The starting design is a nanobody of 112 residues, modelled against a DUF4426 domain-containing protein from Gammaproteobacteria.

Target: MSKFFLVNLIASIMLFSLPSQAEQKAQLGNYEVHYVAFNSTFIPAEVAKIYGLQRSRYNGLINITVLDSKSANKTPVAVNISGTARNLIGNQKNLEFKEIREGESIYYIAELRHSNEETFRFKLTIDDGKSQQLLEFQQKFYVD

Starting design: EVQLVESGGGLVQAGGSLRLSCVASGISYPPSFMAWYRQPPGNERDWVATIIGTRTFYADSVKGRFTVSRDNAKNTLYLQMNSLEPEDTATYYCWDLLRQIWGQGTLVTVSS

All structures here are computed, and each change in binding is a structure prediction model's judgement of the interface, not a measurement. Numbering is sequential along each chain, and residues are the nanobody's unless marked as the target's.

CDR1 meets the target's E23, E32, H34, L67 and Y107. CDR2 rests against a helical stretch containing target V47, I50 and Y51, and reaches target E102. CDR3 covers target V36, F38 and F42, and its R99 forms a salt bridge with target E23. The starting design is the first running best.

## Candidate 1: Y29L

Y29 in CDR1 packs against target H34 and L67. After Y29L, the predicted affinity is much lower. Leucine finds no stable contact, the nanobody shifts, and S28 loses hydrogen bonds to target E23 and E32. The aromatic ring probably helps seat the loop.

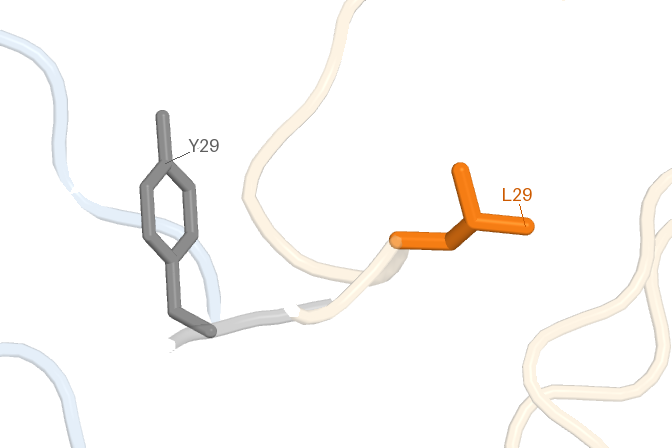
Y29L, with the old binder overlaid on the new pose, the old side chain gray and the new orange; target residues, blue in these close-ups, are too distant to be drawn. These views use one predicted model apiece and draw its polar contacts as dashes; the text goes by what most predictions agree on, which may be fewer bonds.

## Candidate 2: L98F

L98 in CDR3 lies against target V36, N63 and Y107. The model suggests that L98F has little effect on recognition, and the mutation is not kept. Phenylalanine retains these contacts and adds target F38, so the ring appears to fit without a net benefit.

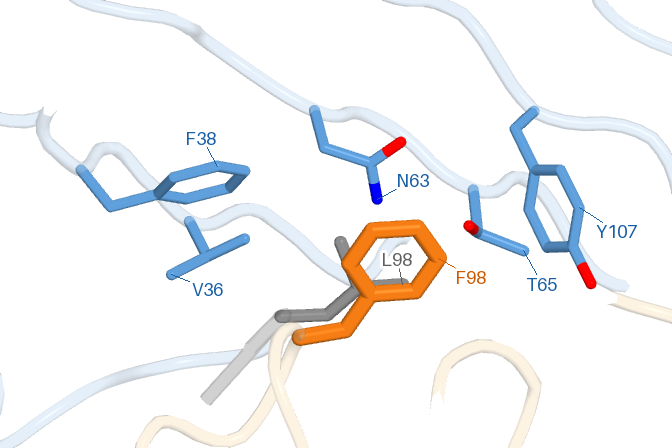
L98F with target V36, F38, N63, T65 and Y107.

## Candidate 3: I27S

I27 in CDR1 only grazes target E23. For I27S, predicted binding deteriorates. Serine makes no lasting contact, and S28 loses its hydrogen bond to target H34. Isoleucine may support the loop's shape more than it engages the target.

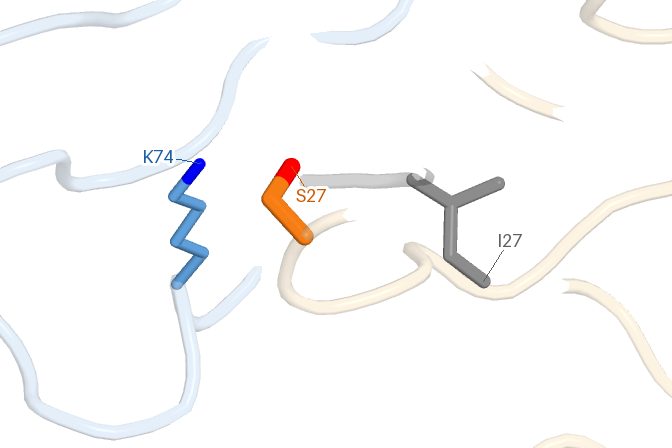
I27S with target K74, the old binder overlaid on the new pose.

## Candidate 4: L98W

This mutation puts tryptophan in place of the leucine touching target V36, N63 and Y107. The variant looks like a much worse binder than the running best in the model. Tryptophan reaches target F38, I43 and I109 but leaves V36, while the nanobody's F33 loses target I43. The double ring likely crowds its neighbours.

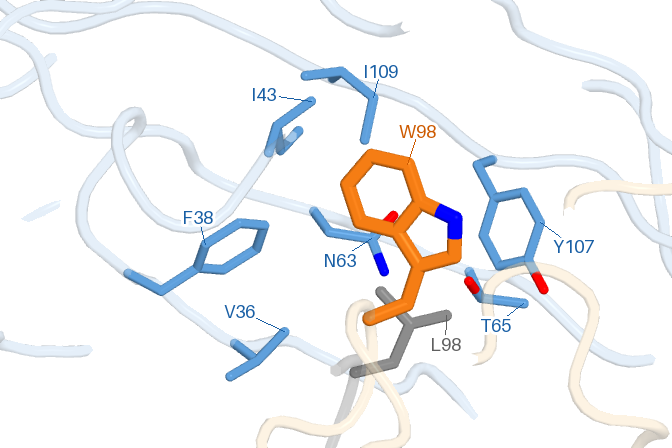
L98W with target V36, F38, I43, N63, T65, Y107 and I109.

## Candidate 5: S28K

S28 in CDR1 hydrogen-bonds to target E23, E32 and H34. After S28K, the computed affinity drops sharply. Lysine merely brushes target N73, the pose moves, and Y29, S32 and F33 lose contacts. Despite the acidic partners available, lysine seems too long for this site.

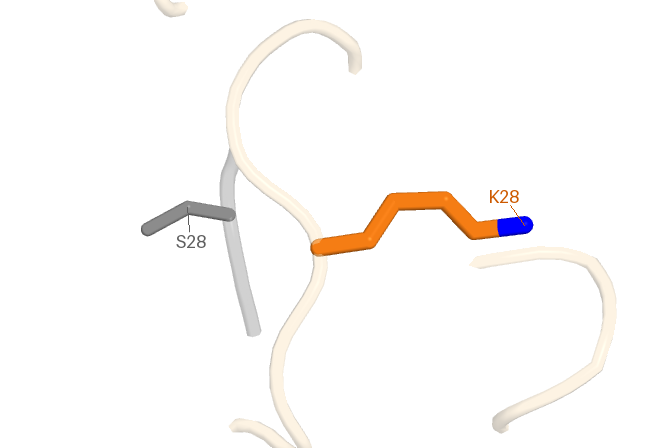
S28K, with the old binder overlaid on the new pose and no target residue near enough to draw.

## Candidate 6: T54H

T54 in CDR2 has no consistent contact with the target. The model suggests that T54H hinders recognition. Histidine just reaches target G103, and the distant S28 loses its bond to target H34. The local contacts do not explain the decline.

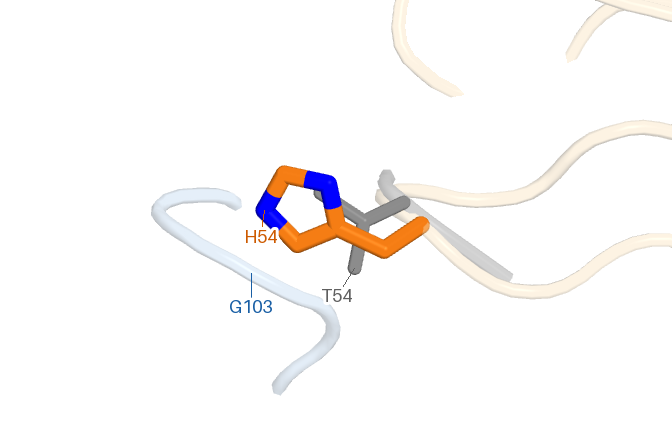
T54H with target G103.

## Candidate 7: G26D

G26 in CDR1 lightly touches target E23. With G26D, predicted binding deteriorates greatly. Aspartate gains no partner, and S28 loses bonds to target E23 and H34, although S32 and F33 make new contacts. The loop may need glycine's flexibility, or the acid may be repelled by target E23.

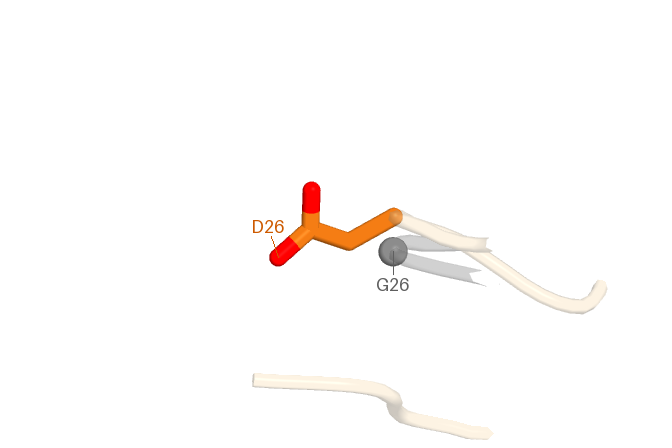
G26D, with the old binder overlaid on the new pose and no target residue near enough to draw.

## Candidate 8: S28Q

Glutamine replaces the serine bonded to target E23, E32 and H34. The S28Q variant is predicted to bind far worse than the running best. Glutamine loses those bonds and only skims target K25 and K74. Since neutral glutamine fares like lysine, length is a likelier problem than charge alone.

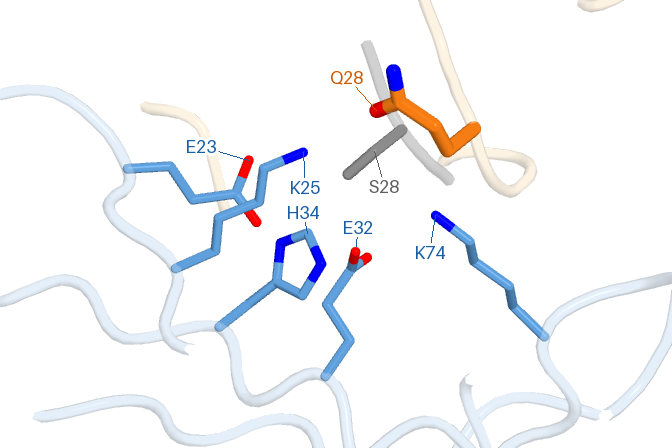
S28Q with target E23, K25, E32, H34 and K74.

## Candidate 9: I52Y

I52 in CDR2 packs among target V47, Y51, E102 and Y107. After I52Y, the modelled affinity is much lower. Tyrosine trades target V47 for target I100, while S28 and Y29 both lose target H34. Its bulk probably disturbs how CDR1 sits.

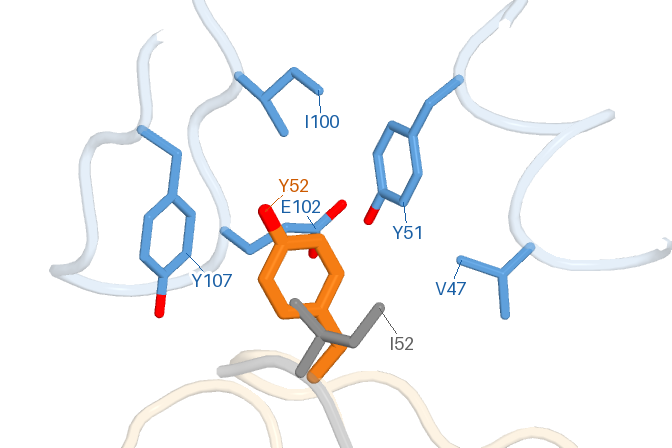
I52Y with target V47, Y51, I100, E102 and Y107.

## Candidate 10: W95F

W95 in CDR3 rests against target F42. The model suggests that W95F enhances recognition, and this variant becomes the running best. Phenylalanine keeps the aromatic contact. T50 now meets target P44, L97 target F42, and L98 target F38, although I52 loses target Y51. The smaller ring may let the surrounding residues settle closer.

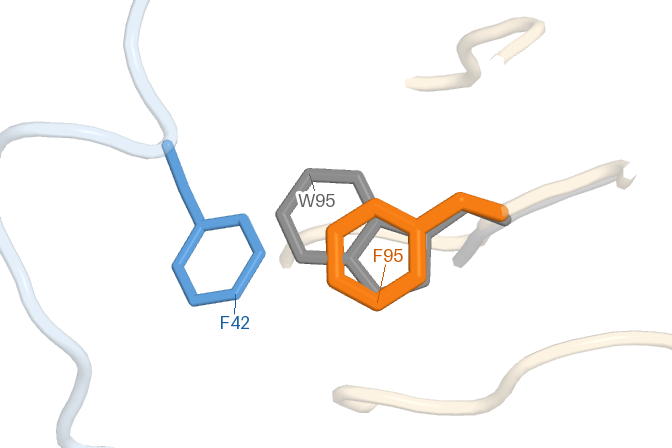
W95F with target F42.

## Candidate 11: I52S

In the running best, I52 touches target V47 and E102. For I52S, predicted binding deteriorates severely. Serine hydrogen-bonds to target Y51, but the packing disappears and the pose shifts. Together with I52Y, this suggests that the site needs a medium-sized hydrophobic side chain.

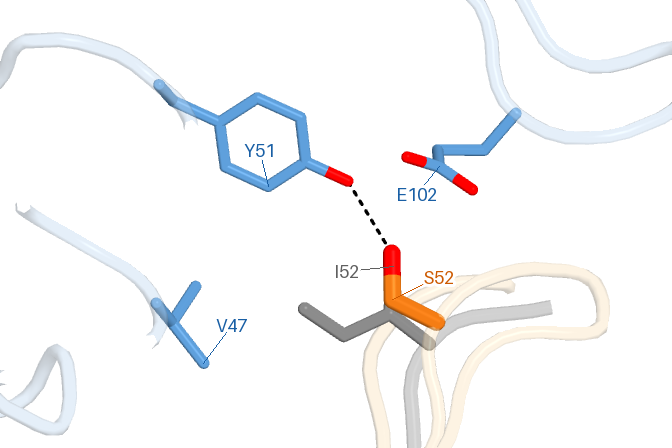
I52S with target V47, Y51 and E102.

## Candidate 12: Q100K

Q100 in CDR3 lies over target V36 and F38. In the model, Q100K looks like a worse binder than the running best. Lysine keeps both contacts and adds a hydrogen bond to the backbone of target A37. The contacts do not account for the loss, though a charge beside this hydrophobic patch may be costly.

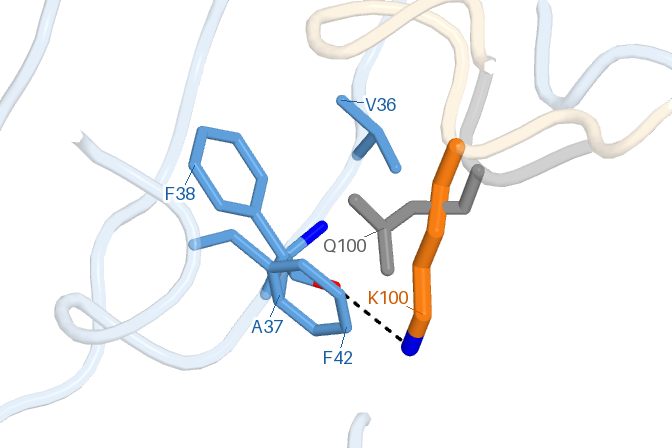
Q100K with target V36, A37, F38 and F42.

## Candidate 13: F95P

F95 packs against target F42. After F95P, the expected affinity is far lower. Proline loses that contact, L97 loses target F38, and the nanobody repositions. Removing the ring and restricting the backbone at the base of CDR3 could both contribute.

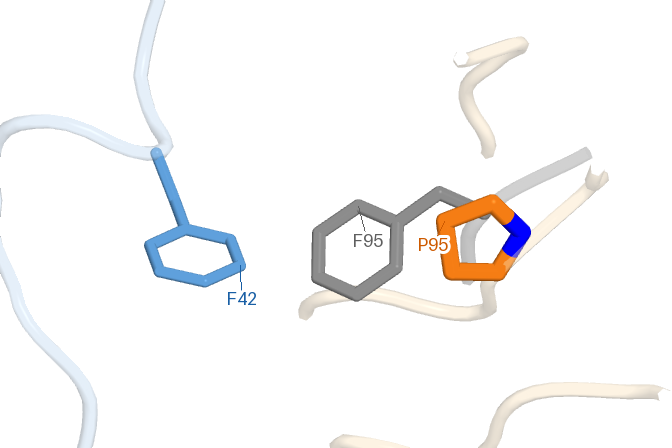
F95P with target F42.

## Candidate 14: F33A

F33 in CDR1 contacts target I43. The model suggests that F33A strongly hinders recognition. Alanine no longer holds the target, the pose changes, and S28 loses its bonds to target E23. New CDR3 contacts apparently cannot replace the ring's hydrophobic packing.

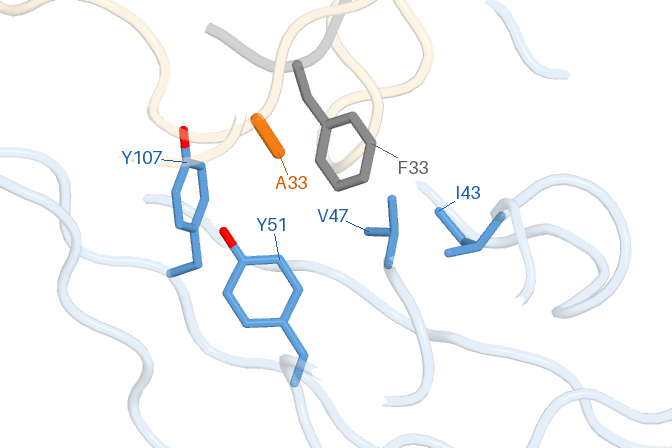
F33A with target I43, V47, Y51 and Y107.

## Candidate 15: S28D

In the running best, S28 bonds to target E23 through both backbone and side chain. With S28D, predicted binding holds steady, and the mutation is not kept. Aspartate forms a salt bridge with target K25 and packs against target H34, but sits near the like charge of target E32. V2 and R99 lose packing with target E23. Gains and losses plausibly cancel, with this short side chain fitting where lysine and glutamine do not.

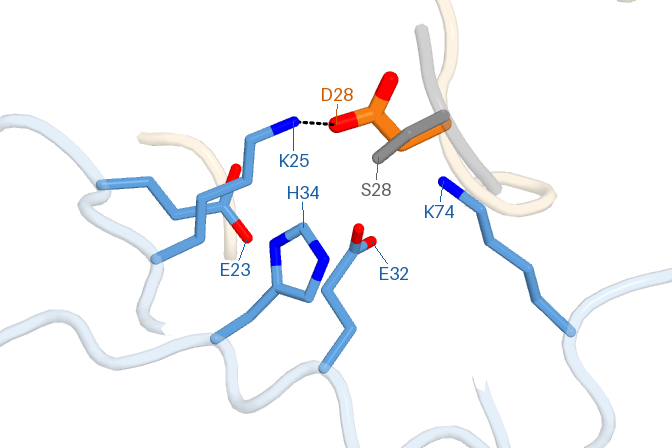
S28D with target E23, K25, E32, H34 and K74.

## Candidate 16: L98F

L98F is now tried alongside F95, where the leucine touches target F38, N63 and Y107. The variant is predicted to bind better than the running best and replaces it. Phenylalanine adds target V36, and F33 gains target P44 and V47, although S32 loses its bond to target Y107 and Q100 leaves target V36. The same mutation is neutral with W95, so the smaller residue at 95 may let the ring pack to advantage.

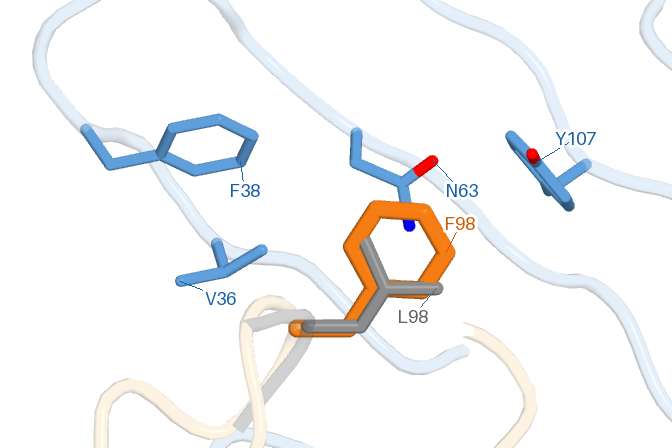
L98F with target V36, F38, N63 and Y107.

## Candidate 17: R55G

R55 in CDR2 forms a salt bridge with target E102. After R55G, the predicted affinity is much lower, and the running best stands. Glycine offers no contact, and distant hydrogen bonds, from V2 to target Q21 and from S28 to target E32, also disappear. The charge pair likely anchors this edge of the interface.

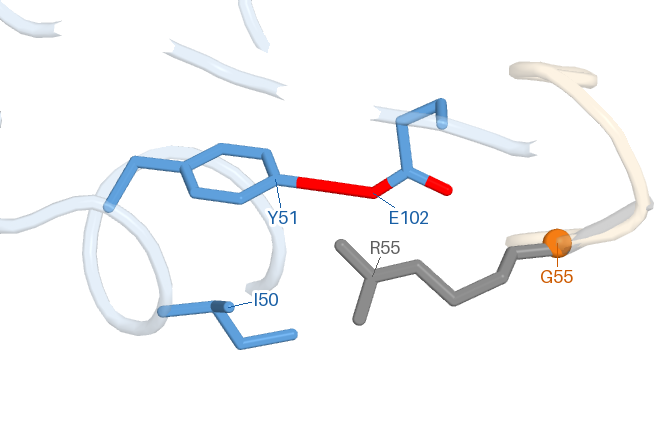
R55G with target I50, Y51 and E102.

## The final design and what the target wants

The best design overall carries W95F and L98F. It is predicted to bind better than the starting design, with a confidently modelled interface.

Final design: EVQLVESGGGLVQAGGSLRLSCVASGISYPPSFMAWYRQPPGNERDWVATIIGTRTFYADSVKGRFTVSRDNAKNTLYLQMNSLEPEDTATYYCFDLFRQIWGQGTLVTVSS

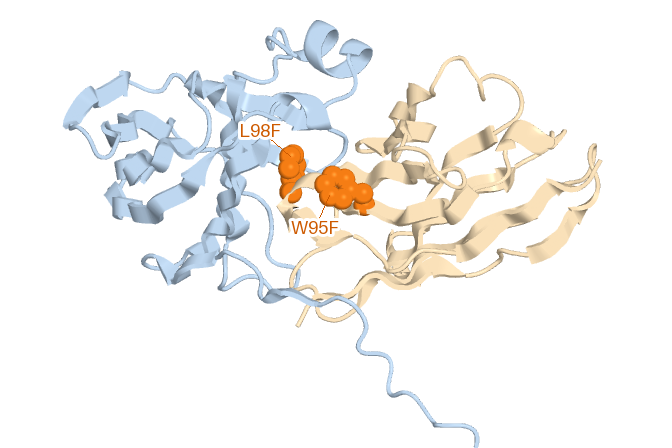
The final complex, with the target pale blue, the binder pale orange and the side chains changed by W95F and L98F as orange spheres.

The predictions favor a hydrophobic centre with closely matched side-chain sizes. Phenylalanine is preferred at 95, against target F42, and together with it at 98, against target V36, F38, N63 and Y107. They also favor keeping the rings of F33, on target I43, P44 and V47, and Y29, on target H34 and L67, along with the medium-sized I52 beside target V47.

Around this centre, the model prefers a short polar residue at 28, either serine or aspartate, facing the target's E23, K25, E32 and H34, and arginine at 55 to pair with target E102. G26, I27 and T54 touch little, yet each outperforms the one replacement tried.

The predictions argue against long side chains at 28, tyrosine or serine at 52, proline at 95, tryptophan at 98 (tried only with W95) and lysine at 100. Extra contacts alone do not ensure better predicted binding, and a mutation's value can depend on its neighbours.